# A minibinder for the retrotransposon gag domain-containing protein of Aromia moschata

Target sequence: MATSLVISLRGQALEILQSIPEEQQNDYDRIVGSLEIKYGHKYLRQLYQSQIKSRQQRSNESLQEYEADIEQLVHLAYPQAPKDFLEQISIHTFIDELVDTEMQQALRLGRHTQVRVSDALVAALEFKAAKEASRSYKSRRCLNKRA

Starting binder: SDNDEFARRLAEIVERILRIIENDEGEEIREEVAEALEELEELADSVDGDDEEAEFLEAMVDTLIRFAKSALDRGDYDSLRDKAEYILSILRER

This is the structural model for those sequences.
């Protein structure tokens, strides 16, 4: 993932994560807690801030998964910032890094009317449904011509 | 305090961005926004505190940098203006 390339804690934190035996993989939450104790909350905020800066929707990632991850990253990056402000950051990040550029362009036209990132998600899902309906109709016409 | 000075500098940059968008046209807007972006990036490098207010100020600067870059890349000055106005209102009520 792009976020793994910008981990500012990559030295010691990466060694800890990579050395975990199979039995201890259920202890990832303990390891995150150990990183907070060892490196402090400032390093973890900087890590999440770097992840937001490089976060892009993956081609195999649903809109719902992508939206949820952005909300989590923004909250972790700025845990003391007001939630209404963070919602605006989430809307901006969600739209600008959509993998479907047609969807991105369409959503930018209405972006400033959105108060919640869930509004942006709904608009994205509606765009996706409309695009799939258009493709299905076009494909049927091509197949009929051949048949 | 350091937060008060940071907020003052940020407000000055934001006010300049709003004047640029309101008064300038075409290529001139891009050049002036690019200069403001450089100032925002320098300001972001100066963030040193970890208290609640410093974190909020950091989030404001990071947000403006994103919108300024988007405006330069895609021409979306409307979004930059909207966020600059929002952030300025927060700064003025400190």
């Amino acid at each position: 993932m792009a976020t793994s390339l910008v981990i500012s804690l990559r030295g010691q934190a990466l060694e800890i994560l990579q050395s975990i035996p199979e039995e201890q993989q259920n202890d990832y939450d303990r390891i995150v807690g150990s990183l907070e104790i060892k490196y402090g909350h400032k390093y973890l905020r900087q890590l999440y801030q770097s992840q937001i800066k490089s976060r892009q929707q993956r081609s195999n990632e649903s809109l719902q998964e992508y939206e949820a991850d952005i909300e989590q990253l923004v909250h972790l990056a700025y845990p003391q910032a007001p939630k209404d402000f963070l919602e605006q950051i989430s809307i901006h990040t969600f739209i600008d890094e959509l993998v479907d550029t047609e969807m991105q362009q369409a959503l930018r036209l209405g972006r400033h009317t959105q108060v919640r990132v869930s509004d942006a998600l709904v608009a994205a899902l509606e765009f996706k449904a409309a695009k799939e309906a258009s493709r299905s109709y076009k494909s049927r016409r091509c197949l009929n011509k051949r048949a | 305090s350091d937060n008060d000075e940071f907020a003052r500098r940020l407000a000055e940059i934001v006010e300049r961005i709003l004047r640029i968008i309101e008064n300038d046209e075409g290529e001139e807007i891009r050049e002036e926004v690019a200069e403001a972006l450089e100032e925002l990036e320098e300001l972001a490098d100066s963030v040193d505190g970890d208290d609640e207010e410093a974190e909020f100020l950091e989030a404001m600067v990071d947000t403006l940098i994103r919108f300024a870059k988007s405006a330069l890349d895609r021409g979306d000055y409307d979004s930059l203006r909207d966020k600059a106005e929002y952030i300025l209102s927060i700064l003025r009520e400190r």

All structures and binding effects here were computed rather than measured, and they may be mistaken.

## The face of helix 3

As a variant of the starting design, E58D+D62N was predicted to be a far weaker binder. In the binder's helix 3, E58 had formed a salt bridge with target R45, and D62 a hydrogen bond with target Y78. The mutant could not be placed reliably on the target. Shortening one acid and neutralizing the other may have weakened both links, but their effects could not be separated.

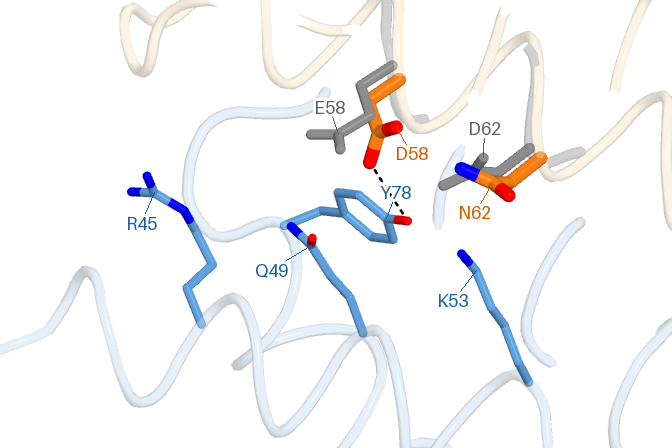
E58D+D62N near target R45, Q49, K53 and Y78, with old side chains in gray, new ones in orange and target residues in blue. Each close-up shows one of several predicted models, with close polar atoms joined by dashes; only those that persist from model to model count as bonds in the text.

Modelling R66M+S70K suggested better binding. R66 had rested against target H92, whereas M66 lay against target I52 and K53, plausibly a better setting for an uncharged chain. S70 had only grazed the target, but the longer K70 reached target E97 in a salt bridge. Binder R74 also paired with that acid, and binder D76 and D78 with target R108. Both mutations entered the running best.

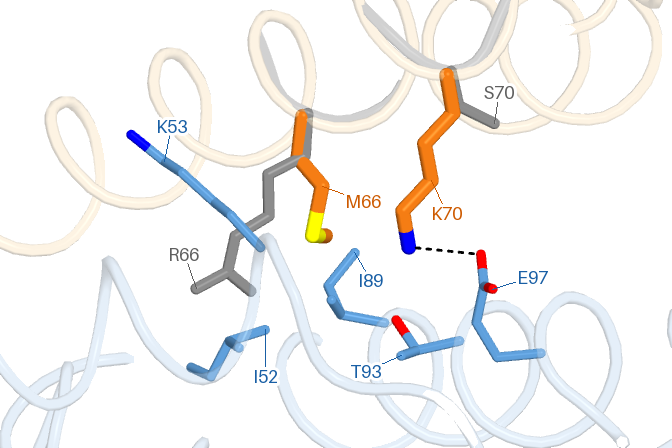
R66M+S70K with target I52, K53, I89, T93 and E97, the old binder overlaid on the new pose.

M60K seemed, in the prediction, to hurt binding badly. Lysine still touched target F85, as methionine had, but the binder shifted and its F56 lost that ring. A charged group was probably costly in this hydrophobic spot. The running best kept M60.

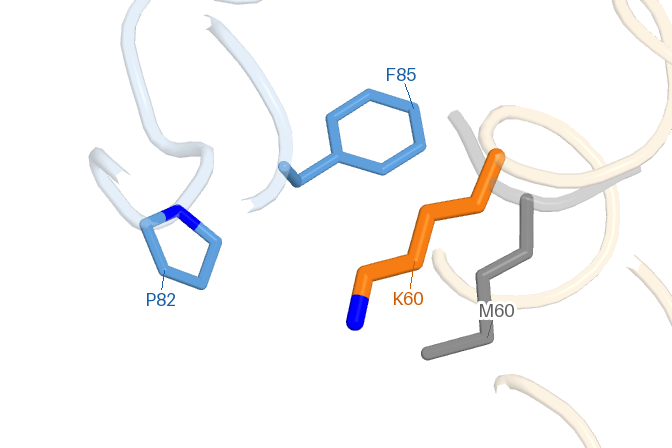
M60K beside target P82 and F85.

## Helix 4 and the end of helix 3

Introducing Y86H lowered the predicted affinity. In helix 4, Y86 had leaned on target F85 and Q88, while histidine scarcely reached F85. Its smaller, more polar ring presumably covered this surface less well, and the mutation was dropped.

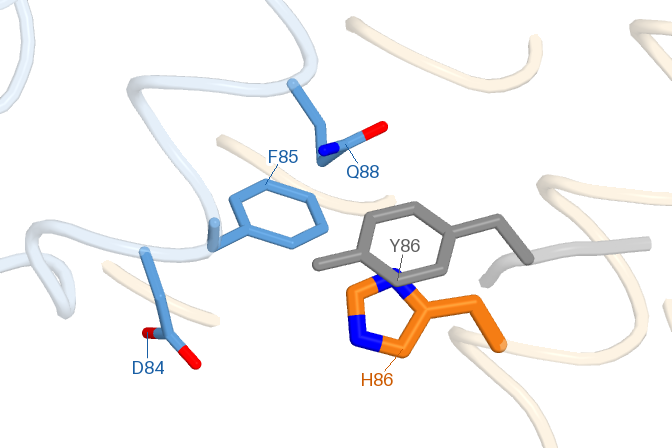
Y86H with target D84, F85 and Q88.

Computed binding after R74Q was much weaker. Arginine had formed a salt bridge with target E97, whereas neutral glutamine merely brushed target R108. The binder moved, also losing the bridge from its K70 to target E97 and the contact of its M66 with target I52. R74 therefore appeared to steady this end of helix 3, and it was retained.

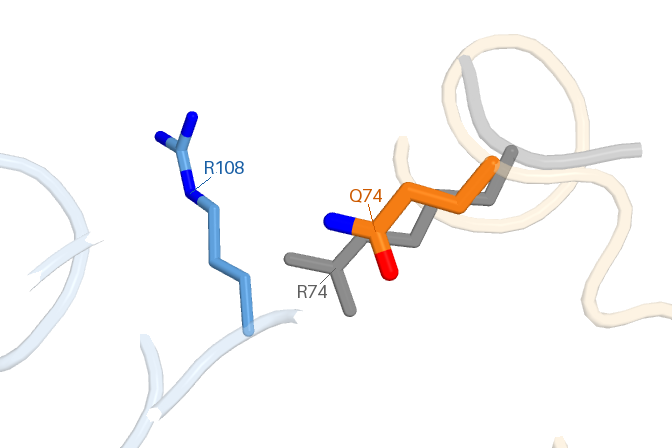
R74Q near target R108, the old binder overlaid on the new pose.

With Y86F, the binder likely ranked above the running best. Phenylalanine preserved the contacts with target F85 and Q88, and binder F56, A59 and T63 gained contacts nearby, although some polar links elsewhere disappeared. Together with the histidine mutant, this suggested that the site favored a large nonpolar ring and had no need of the hydroxyl. Y86F was carried forward.

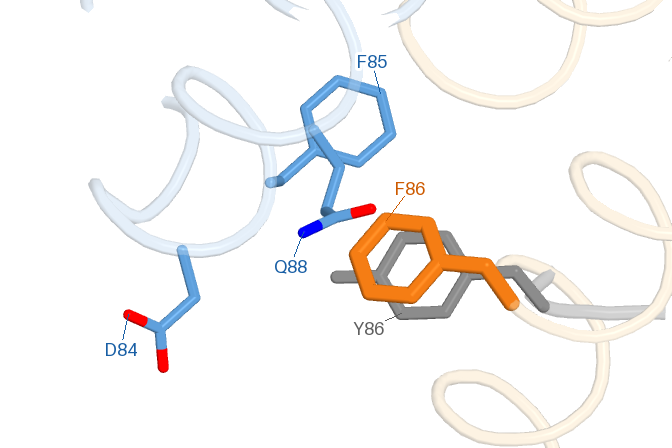
Y86F with target D84, F85 and Q88.

## Around target F85 and H92

The M60Q mutant was predicted to be a weaker binder than the running best. Glutamine maintained contact with target F85 and added target Y78, but the pose shifted and binder F56 came away from target P82 and F85. Since neutral glutamine and charged lysine both fared worse than methionine, polarity itself was the likely problem. M60 stayed.

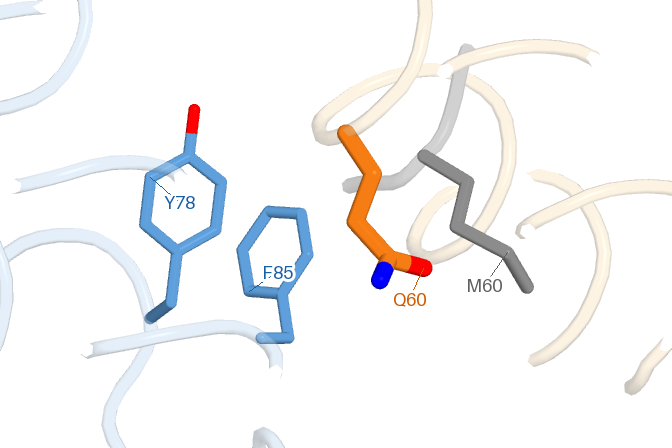
M60Q beside target Y78 and F85.

Evaluating T63V+K83M pointed to better predicted binding. Valine touched the same target residues as threonine, Y78, F85 and I89, with a methyl group in place of the hydroxyl. K83 had contacted target H92 and paired with target D96, but also sat near the like charge of target R108. M83 settled against target Q88 instead. A better hydrophobic match, less repulsion, or both could have explained the gain. The pair joined the running best.

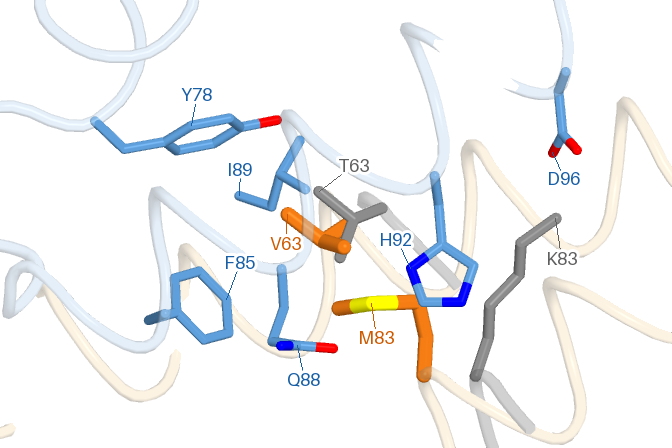
T63V+K83M among target Y78, F85, Q88, I89, H92 and D96.

M60F+D82H looked highly damaging to modelled binding. M60 had lain against target F85, while D82 had hydrogen-bonded to target H92 and formed a salt bridge with target R111. The mutant had no dependable pose. A rigid ring might have crowded position 60, and histidine removed the negative charge at 82, but neither could be blamed alone. Neither was kept.

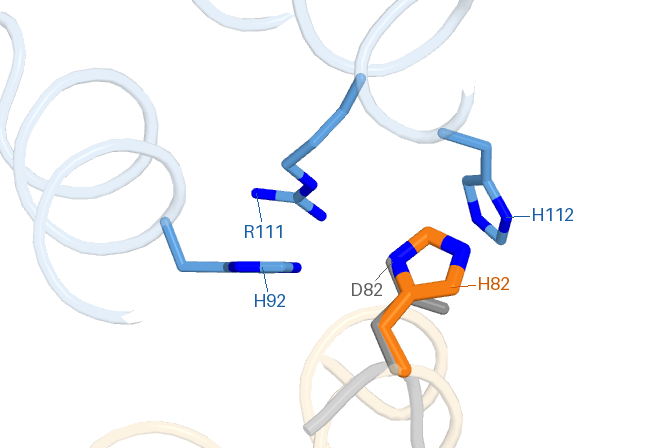
D82H near target H92, R111 and H112, the mutant overlaid on the earlier design's pose.

## The rim at target Q80 and the neighboring core

Introducing E55S left the predicted affinity about unchanged. Glutamate had rested against target Q80, and the shorter serine hardly reached it. This contact at the edge of the interface apparently contributed little. The running best kept E55.

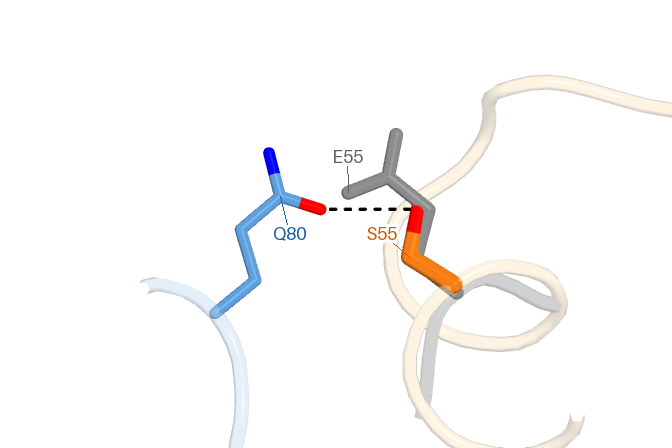
E55S beside target Q80.

Binding after F67A+M83D was predicted to be far weaker. F67 had covered target H92, but alanine made no lasting contact. D83 left methionine's partner, target Q88, and hydrogen-bonded to target H92. That new bond evidently did not compensate for trading away two large hydrophobic side chains, though the cost of each remained unknown. Both mutations were discarded.

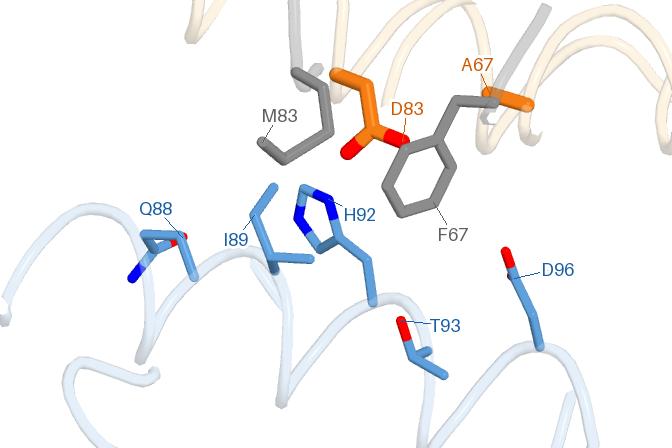
F67A+M83D among target Q88, I89, H92, T93 and D96.

With E52R, the binder likely ranked alongside the running best. Glutamate had only skimmed target Q80, whereas arginine lay against it and formed a hydrogen bond. At the rim, such a bond may simply replace one with water, which would explain the lack of benefit. E52R was not adopted.

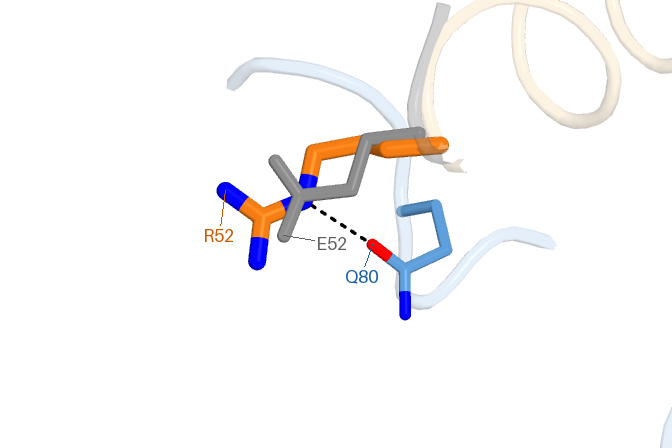
E52R beside target Q80.

As a variant of the running best, I90L was expected to be about equally effective. Isoleucine had made glancing contact with target F85, and leucine did the same with target D84 and F85. Exchanging similar hydrophobic side chains at this margin apparently mattered little, so I90 remained.

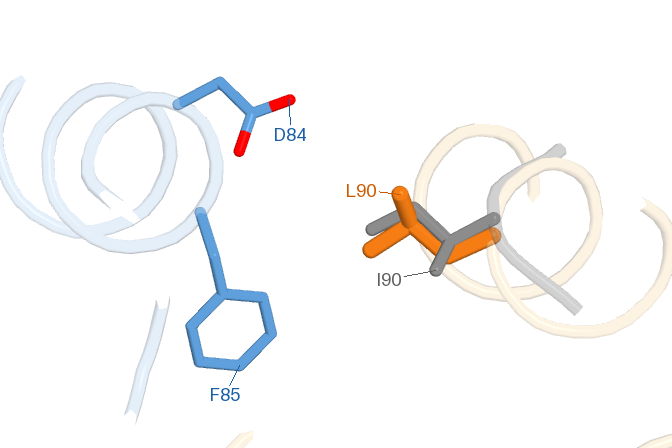
I90L near target D84 and F85.

## Charged contacts and the length of helix 3

Modelling K70M suggested poorer binding. Lysine had run alongside target K53 and formed a salt bridge with target E97, which methionine only grazed. Binder A59 and D62 also lost their contacts with target Y78. Because methionine offers similar length without charge, the positive tip was probably what mattered. K70 was retained.

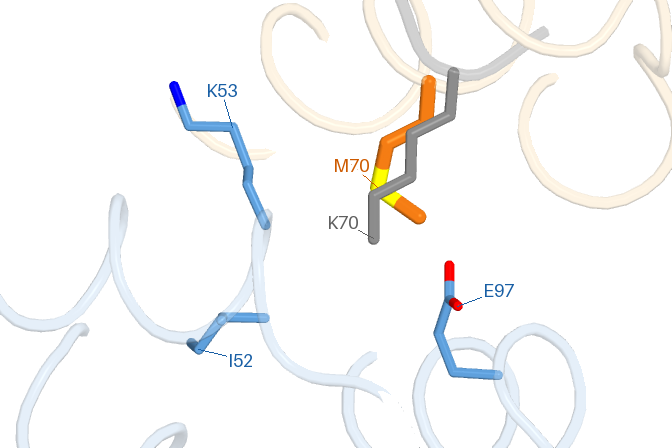
K70M with target I52, K53 and E97.

V63P+D82E appeared to weaken predicted binding severely. The binder took up a different pose, with position 63 moving from target Y78, F85 and I89 to target Q88, I89 and H92. E82 lost aspartate's links to target H92 and R111 and just brushed target P82. Proline lacks the backbone NH that a helix needs and may have distorted helix 3, but the longer acid could also have contributed. The pair was rejected.

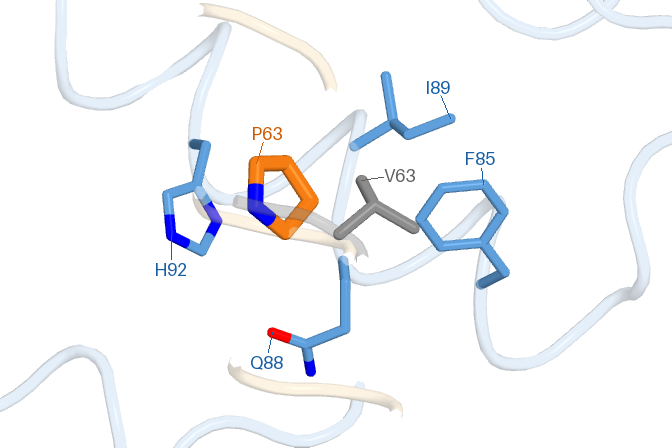
V63P with target F85, Q88, I89 and H92, the old binder overlaid on the new pose.

Introducing E52T kept the predicted affinity roughly where it was. Threonine made fuller contact with target Q80 than glutamate had, yet, like arginine, brought no benefit. This rim position seemed tolerant of both size and charge, and E52 stayed.

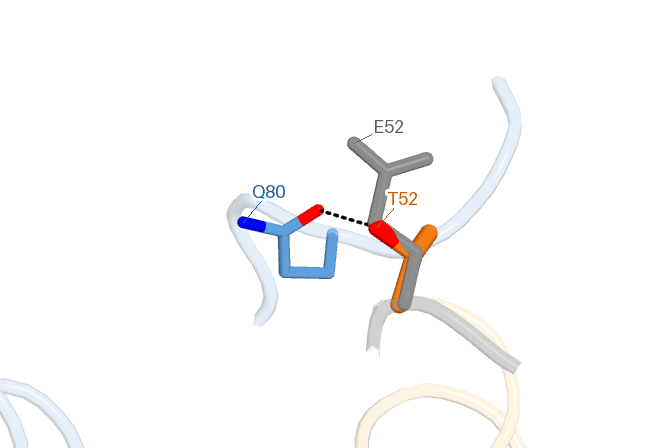
E52T beside target Q80.

## What the target wants from a binder

The best design carried R66M+S70K+Y86F+T63V+K83M. It was predicted to bind far better than the starting design, with a confidently modelled interface.

Final binder: SDNDEFARRLAEIVERILRIIENDEGEEIREEVAEALEELEELADSVDGDDEEAEFLEAMVDVLIMFAKKALDRGDYDSLRDMAEFILSILRER

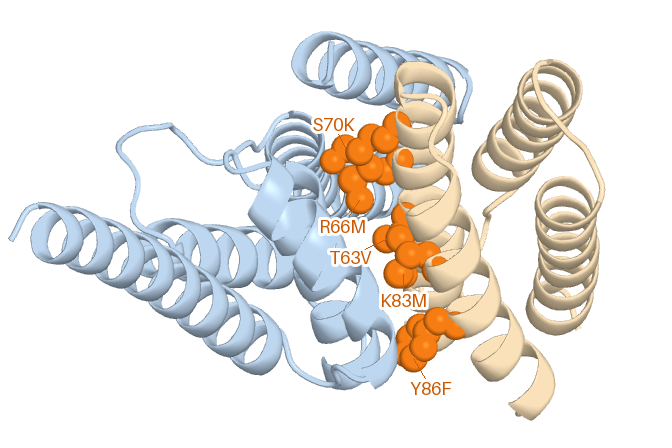
The whole final complex, with the target in pale blue, the binder in pale orange and side chains that differ from the start as orange spheres.

The predictions favored a hydrophobic center around target F85, made by binder F56, M60, V63, F86 and I87. The clearest preferences were for methionine over polar side chains at 60, and for phenylalanine over tyrosine or histidine at 86. Binder M66 against target I52 and K53, F67 against target H92, and M83 against target Q88 extended this surface, although they and V63 were tested only in paired mutations.

Beside that center, the predictions favored complementary charges. Binder K70 and R74 both paired with target E97, and neutral replacements fared worse at each. Binder D76, D78 and D82 met target R108 and R111, while binder D62 hydrogen-bonded to target Y78, though no single mutation tested these acids. Binder positions 52 and 55 tolerated the substitutions tried, as did 90 with leucine, and extra contact with target Q80 brought no predicted gain.

The changes to avoid, as modelled, were polar residues at binder position 60, histidine at 86, and loss of positive charge at 70 or 74. The paired mutants also argued, less directly, against proline within helix 3, stripping the hydrophobic side chains from 67 and 83, and altering the acids at 58, 62 and 82.